Side-chain swaps in a nanobody designed against MntA

The target is the protein adenylyltransferase MntA from Thermococcus cleftensis: MAMLTLEEIESILTAHKKELRERFGVREIGVFGSYVRGEAKEDSDVDILVDFEEIPSLLKFIELEEYLEALLGLRVDLVMKSSLKSGIAKTVLREVVYV

The starting binder is a nanobody (VHH) of 118 residues: EVKLVESGGGLVQPGGSLRLSCAASGFTFSEYVVGWYRQTPGKQRDLVADIFPDGYIFYGDSVKGRFTISRDNTKNTVYLQMNSLKPEDTAVYYCAAGLLGPRNKYYWGQGTQVTVSS

This is the structural model for those sequences.
């Protein structure tokens, strides 16, 4: 499968921000992890940080993750900002690139 | 091995009550969002209730005021108290568990039938 660059991922997400907000209630969305650090490999998941206007149900969260995977054509590791444990939150929030 | 095992389903008259339990094993239960979903034939699964690690609770609109979700992290168990049952509550009820942080994991139980009929 073809990899995407960070810029390509950002562009695709930006182009779909209206649907993310209207269908899924997404307030903020960003990329972190190996794609941001320039360490991504062919089998790397895309790490995406998301925040919502209202906390979604478990099923809606799963649907969003699947939507993003279909949109990017890559495996996505979707992380809700409010679910970050304090031990890793600092690192994630420092590196995240919001779109 | 992850297991989610539902119990407590059955046949009940309209206006009656049931209590569902879901026993979990194979993961760190206290870190997961756990909840209940239900499905009727030919339809997608609908949210009944989710309870988050921090105690936040989210109910489906059709069950608010009638159903109560709770969790016991010492027993790795999530419960659903269903009161004032209606025929439209008839469905298979599934226990669900998901981690919304890094290393997302999602699990479903095999379901328990609830039938509300006169």
């Amino acid at each position: 499968m073809a990899m995407l660059t960070l810029e390509e991922i950002e562009s695709i997400l930006t182009a779909h921000k209206k649907e993310l907000r209207e269908r899924f209630g997404v307030r903020e969305i960003g990329v972190f992890g190996s794609y941001v650090r320039g360490e991504a490999k062919e089998d790397s998941d895309v790490d995406i940080l998301v925040d919502f206007e209202e906390i979604p149900s478990l099923l809606k969260f799963i649907e969003l993750e699947e939507y993003l995977e279909a949109l990017l054509g890559l495996r996505v590791d979707l992380v809700m900002k409010s679910s970050l444990k304090s031990g890793i939150a600092k690192t994630v929030l420092r590196e995240v690139v919001y779109v | 091995e992850v297991k989610l095992v539902e119990s407590g389903g059955g046949l009940v008259q309209p206006g009656g009550s049931l209590r569902l339990s879901c026993a979990a094993s194979g993961f760190t239960f206290s870190e997961y969002v756990v909840g209940w979903y239900r499905q009727t034939p030919g339809k997608q699964r609908d949210l009944v209730a989710d309870i988050f690690p921090d105690g936040y609770i989210f109910y489906g609109d059709s069950v608010k005021g009638r159903f109560t979700i709770s969790r016991d992290n010492t027993k790795n168990t999530v419960y659903l108290q269903m009161n004032s049952l209606k025929p439209e509550d008839t469905a298979v009820y599934y226990c669900a568990a998901g981690l919304l942080g890094p290393r997302n994991k999602y699990y479903w139980g095999q379901g328990t039938q609830v039938t509300v009929s006169s």

Residues are numbered sequentially along each chain, without an antibody scheme. The site has two neighbouring parts. In one, a target loop (Ile55, Pro56, Ser57) runs into a helix that displays hydrophobic Leu58, Leu59, Phe61 and Ile62, followed by acidic Glu65. In the other, a target strand runs from Asp77 to Met80.

The nanobody meets the loop and the start of the helix with CDR2 and its framework residues Tyr37 and Leu47. Its CDR3 spans the helix and the strand, while Glu31 in CDR1 forms a salt bridge with target Lys85. All structures and outcomes here are computed rather than measured, with binding changes reflecting how a prediction model rates each interface.

The first variant makes the CDR2 swap Y56H, and predicted binding stays about the same. Binder Tyr56 rests against target Ile55, whereas the smaller histidine finds no lasting contact. Elsewhere, binder Pro102 reaches target Leu84, and binder Tyr106 loses its hydrogen bond to target Glu65. The tyrosine at 56 seems dispensable, but the starting design remains the current lead.

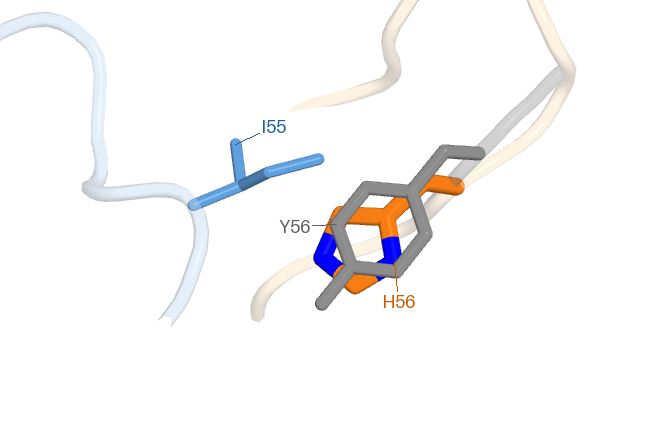
The Y56H swap beside target Ile55, with the old side chain in gray, the new one in orange and the target in blue. In every panel, a dashed line is a polar contact in that particular model; a bond that most other predictions lack is treated as absent in the text.

Pairing G98Y with P102A in CDR3 gives a variant that comes out behind in the prediction. In the current lead, Gly98 grazes target Leu58 and Pro102 lies against target Val79. The variant cannot be placed reliably, so its contacts are unknown. Tyrosine may crowd the helix, or alanine may loosen a loop that proline held in shape. Neither is kept.

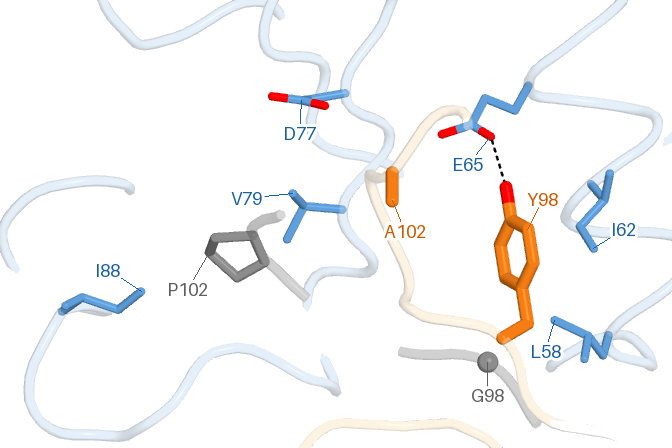
G98Y and P102A with target Leu58, Ile62, Glu65, Asp77, Val79 and Ile88.

With G101M and P102F, the design scores level with the current lead. Binder Gly101 only skims the target strand and Ser83, while methionine settles against that serine. Phenylalanine at 102 gives up proline's contact with target Val79 and merely brushes Asp77. New packing appears elsewhere, but the salt bridge to target Lys85 goes, as do hydrogen bonds to the backbone of target Leu58 and Met80. Gains and losses plausibly cancel, and neither swap is kept.

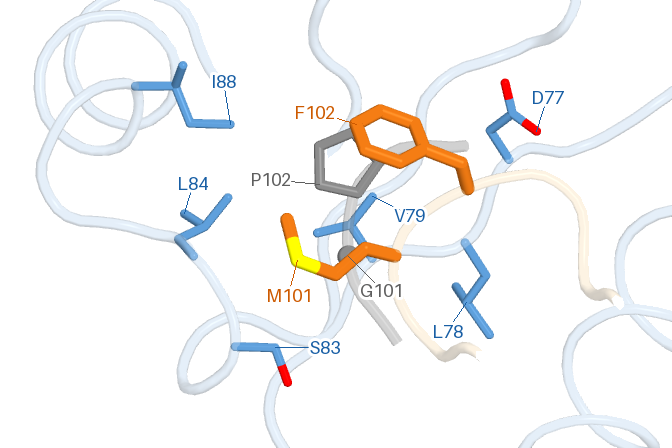
G101M and P102F with target Asp77, Leu78, Val79, Ser83, Leu84 and Ile88.

Next comes R103H in CDR3, and the modelled interaction gets stronger. Binder Arg103 hardly engages target Asp77 despite their opposite charges. With histidine there, the backbone of residue 103 forms a hydrogen bond to that aspartate. The shorter side chain may let the loop sit closer to the strand. This variant becomes the current lead.

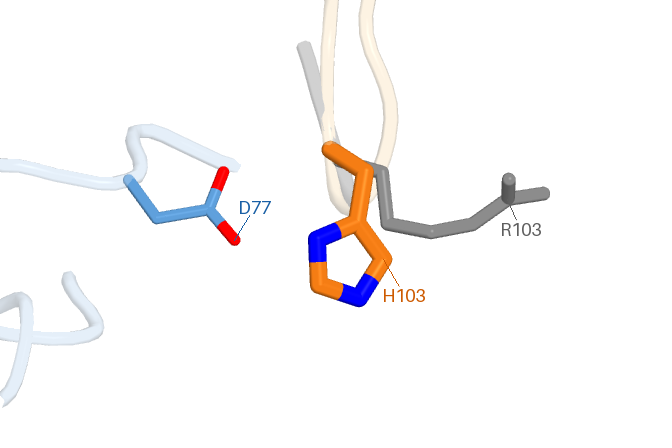
R103H next to target Asp77.

On that background, Y56H with K105T makes predicted binding weaker. Binder Tyr56 touches target Ile55 beforehand, while Lys105 in CDR3 has no stable partner, and the new pose is too uncertain to interpret. The earlier neutral result for Y56H casts suspicion on threonine or on the combination, though the contacts offer no explanation. Both swaps are dropped.

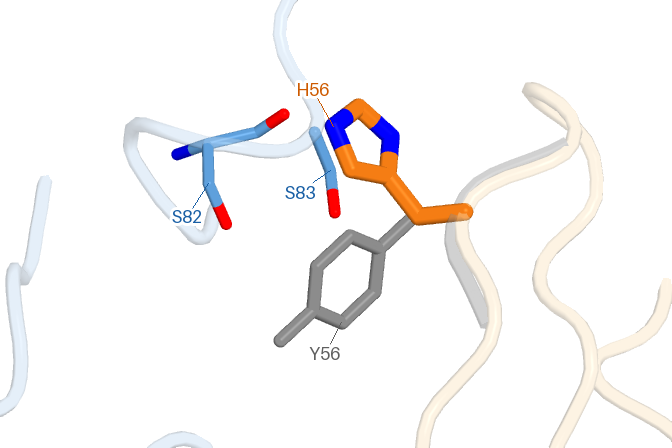
Y56H with target Ser82 and Ser83, the old binder overlaid on the new pose.

Y56H alone, now in the presence of binder His103, leaves the prediction essentially unchanged. This time histidine keeps tyrosine's contact with target Ile55. Nearby, target Ser57 trades a contact with binder Phe58 for one with binder Asp50. The current lead stands, and the comparison suggests that the previous setback depended on K105T.

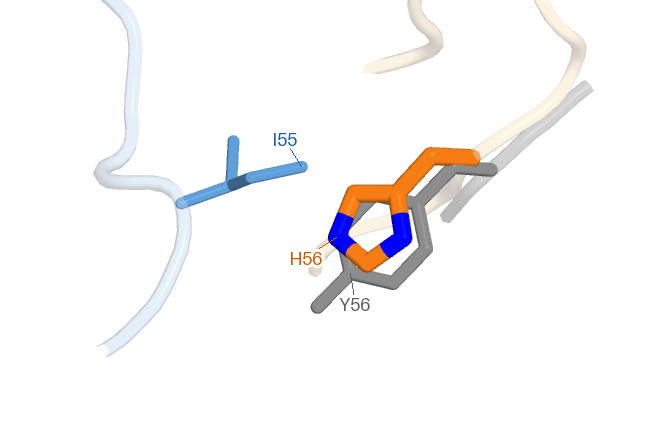
Y56H alongside target Ile55.

The single swap G98M scores far below the current lead. Binder Gly98 sits just within reach of target Leu58, and with methionine no trustworthy arrangement emerges. Glycine takes up minimal room and allows backbone angles that other residues resist. Either property could matter here, and both readings fit the earlier loss involving G98Y. Glycine stays.

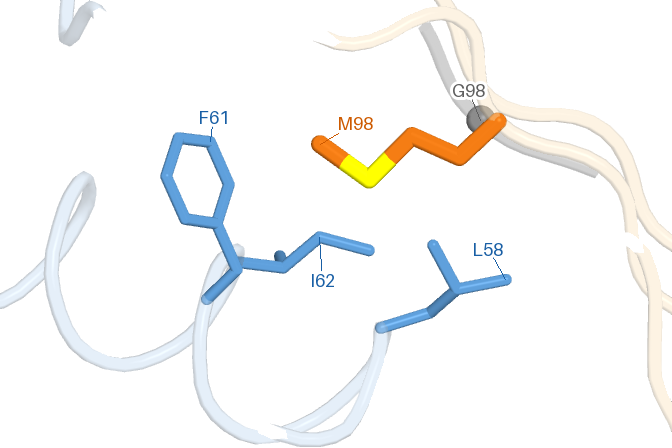
G98M with target Leu58, Phe61 and Ile62.

When P102L and Y106T enter CDR3 together, the modelled interaction gets weaker. In the current lead, Pro102 contacts target Val79 and Ile88, and binder Tyr106 spreads across target Leu58, Phe61, Ile62 and Glu65. The variant's placement is uncertain. Threonine is probably too small to cover that helix face, although leucine may share the blame. Neither is carried forward.

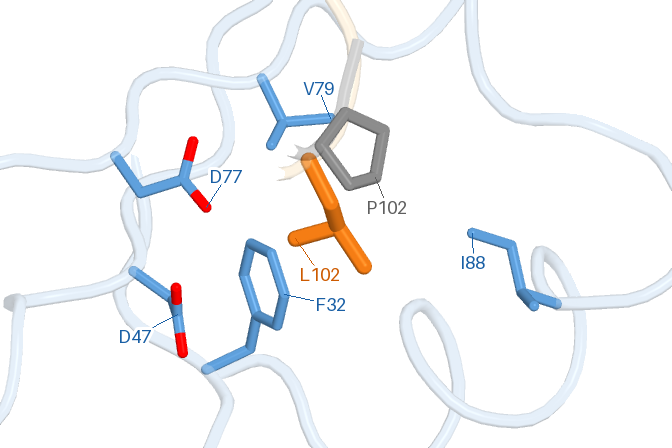
P102L among target Phe32, Asp47, Asp77, Val79 and Ile88.

A variant carrying D50M in CDR2 and N104V in CDR3 comes out far behind in the prediction. Binder Asp50 hydrogen-bonds to the backbone of target Leu58, and binder Asn104 to target Glu65 and the backbone of Leu78. There is no dependable new pose, but neither hydrophobic side chain could reproduce those bonds. Losing either polar anchor might explain the result, and the pair is discarded.

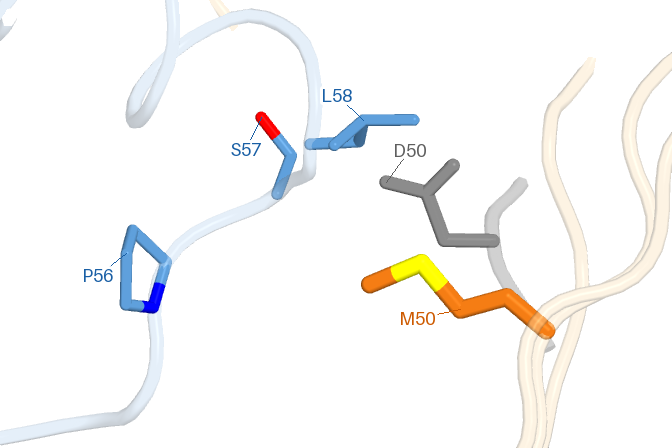
D50M with target Pro56, Ser57 and Leu58.

For D50S with P102H, predicted binding is much weaker. The swaps remove the binder carboxylate that meets target Leu58 and the proline lying on target Val79 and Ile88, leaving no convincing complex. Backbone NH groups at the start of a helix suit a negatively charged partner, so short, neutral serine may be a poor substitute. Histidine could also be at fault on its hydrophobic patch. The current lead is unchanged.

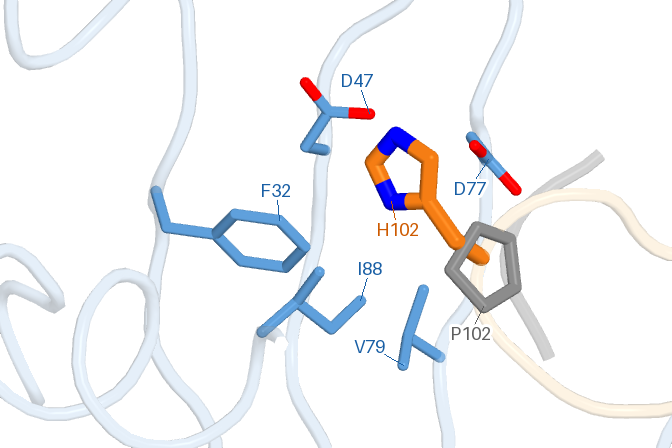
P102H with target Phe32, Asp47, Asp77, Val79 and Ile88.

Combining Y56I and G101M yields a design that scores below the current lead. Binder Tyr56 leans on target Ile55 and binder Gly101 skims the target strand, but their replacements cannot be located with confidence. Methionine at 101 was tolerated in an earlier pairing, so branched isoleucine or the different CDR3 context may be responsible. Neither swap is retained.

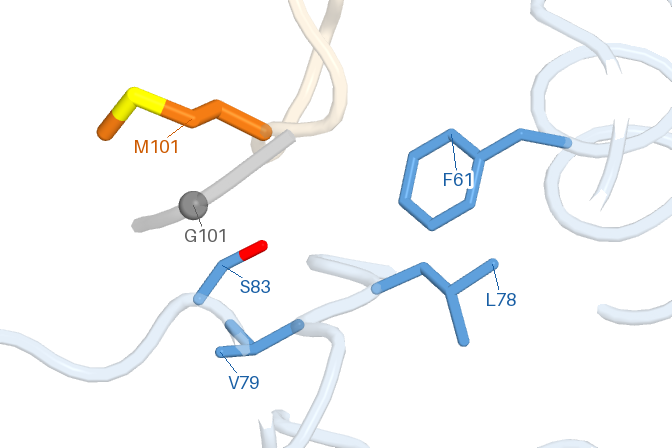
G101M near target Phe61, Leu78, Val79 and Ser83.

G101L and Y106F follow, and the variant comes out behind in the prediction. Leucine adds bulk where binder Gly101 approaches the target strand. Phenylalanine preserves the ring of binder Tyr106 but lacks the hydroxyl, a suitable neighbour for target Glu65. Without a reliable pose, either change remains a possible cause, and both are set aside.

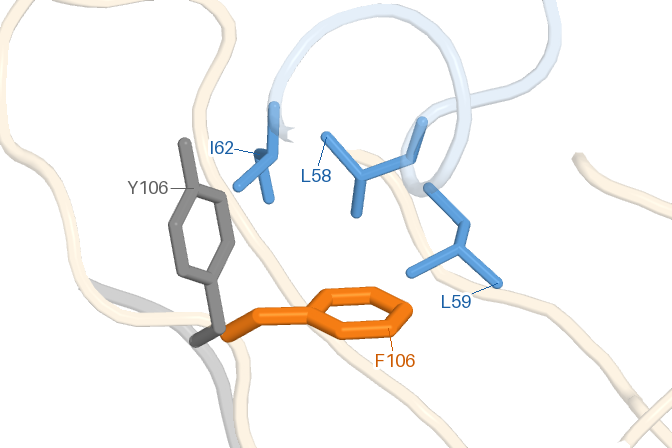
Y106F with target Leu58, Leu59 and Ile62, the old binder superimposed on the new pose.

Y56H together with K105I makes no real difference to predicted binding. Histidine maintains the contact with target Ile55, and isoleucine, like lysine before it, has no steady partner. Binder Asp50 and Leu100 gain packing against target Leu58, while Leu100 loses its backbone hydrogen bond with target Met80 and binder Tyr106 leaves target Phe61. Position 105 apparently does not require a positive charge. The current lead holds.

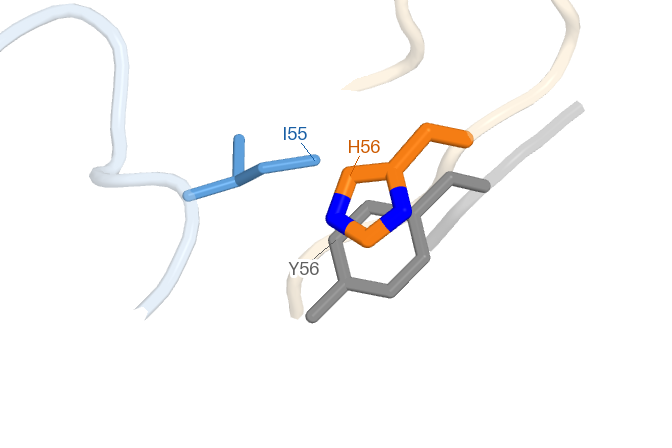
Y56H shown with target Ile55.

The CDR3 pair N104F and Y106I scores far below the current lead. Phenylalanine cannot make the side-chain hydrogen bonds that tie binder Asn104 to target Glu65 and Leu78, and isoleucine lacks the broad ring that binder Tyr106 lays across the target helix. The new pose is unreliable, so either loss could be responsible. Both swaps are dropped.

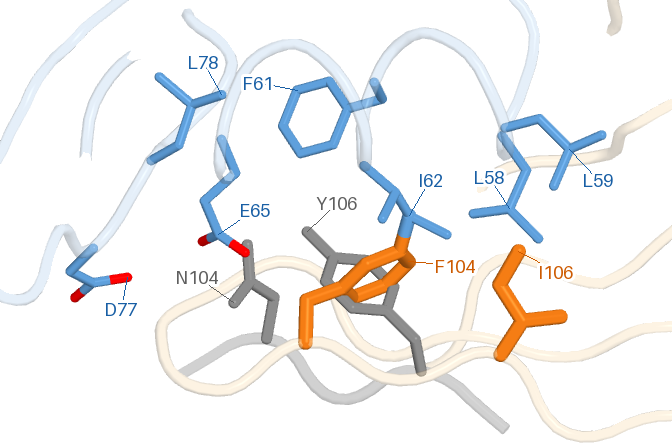
Y106I and N104F with target Leu58, Leu59, Phe61, Ile62, Glu65, Asp77 and Leu78.

With Y56H and F58N, both in CDR2, the modelled interaction gets much stronger. Binder Phe58 simply lies against target Pro56 and Ser57. Asparagine keeps the serine contact and hydrogen-bonds to the backbone of target Pro56, while binder His56 stays on target Ile55. Since Y56H alone was neutral on this same background, the gain points to F58N, at least alongside histidine. A likely reason is that an amide can satisfy a backbone carbonyl that a phenyl ring can only cover. The gain comes even though binder Tyr37 and Leu100 lose their hydrogen bonds to the target backbone. Both swaps enter the current lead.

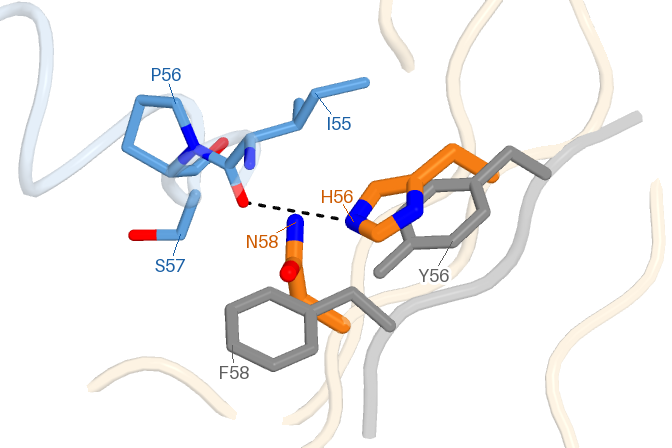
F58N and Y56H with target Ile55, Pro56 and Ser57.

Adding P102F and K105I puts the variant slightly ahead in the prediction. Phenylalanine keeps binder Pro102's contacts with target Val79 and Ile88 and extends to target Phe32 and Leu84, while binder Phe52 loses touch with target Met80. Binder position 105 still has no lasting partner. Fuller coverage of the hydrophobic patch is a plausible explanation, though neither swap is tested alone. Both are carried forward.

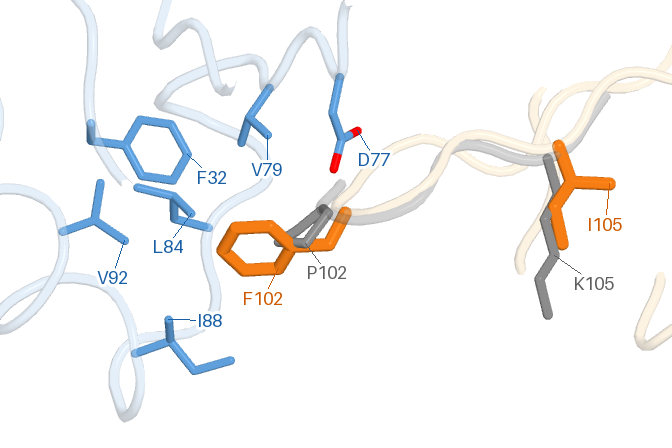
P102F and K105I with target Phe32, Asp77, Val79, Leu84, Ile88 and Val92.

With T28I in CDR1 and F52Y in CDR2, predicted binding is stronger. Neither residue at binder position 28 makes steady contact with the target. Binder Phe52 rests on target Ile55, and tyrosine keeps that contact, reaches target Met80 and hydrogen-bonds to the backbone of target Pro56. Binder Val33 loses its contact with target Leu58. The added hydroxyl is the likelier cause of the gain, although T28I could contribute indirectly. This variant becomes the current lead.

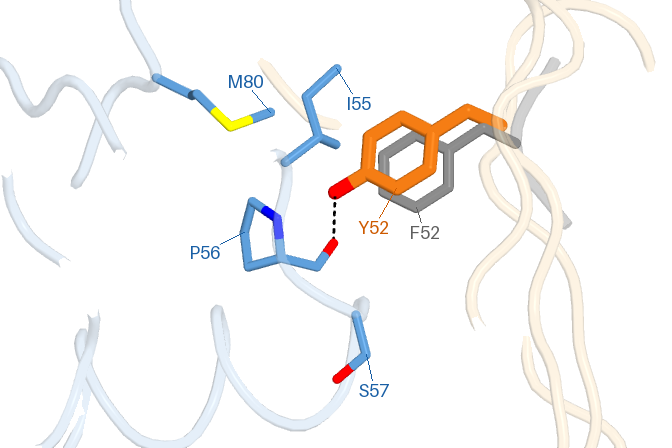
F52Y with target Ile55, Pro56, Ser57 and Met80.

The best design overall carries T28I, F52Y, Y56H, F58N, P102F, R103H and K105I. It comes out far ahead of the start in the prediction, with a confidently modelled interface. Its sequence is: EVKLVESGGGLVQPGGSLRLSCAASGFIFSEYVVGWYRQTPGKQRDLVADIYPDGHINYGDSVKGRFTISRDNTKNTVYLQMNSLKPEDTAVYYCAAGLLGFHNIYYWGQGTQVTVSS

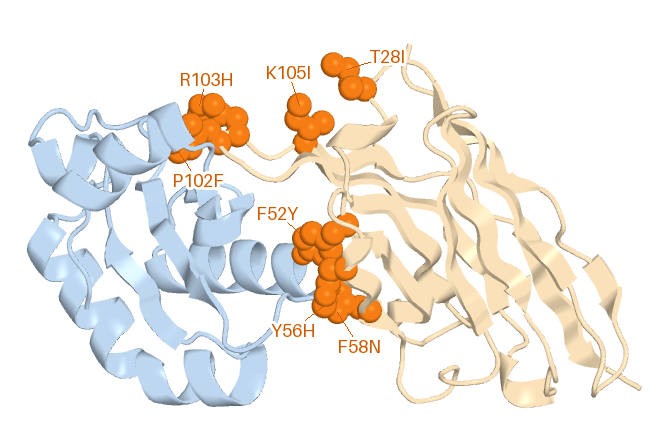
The whole final complex, with the target in pale blue, the binder in pale orange and the side chains that differ from the start as orange spheres.

Against this target, the predictions favor hydrogen bonds to exposed backbone, surrounded by hydrophobic packing. In the binder's CDR2, that means Asp50 at the start of the target helix, with Asn58 and Tyr52 both bonding to target Pro56, while framework Tyr37 and Leu47 pack alongside. In CDR3, they favor His103 beside target Asp77, Asn104 bridging target Glu65 and Leu78, and Leu100 and Tyr106 covering the helix face. Phenylalanine at binder position 102 may add a little on the patch around target Val79 and Ile88, and binder position 56 accepts tyrosine or histidine.

The clearest thing to avoid is bulk at binder Gly98. Variants that replace binder Asp50, Asn104 or Tyr106 also consistently fall behind, so the predictions favor keeping those two polar anchors and the tyrosine ring, although each was only ever changed as part of a pair.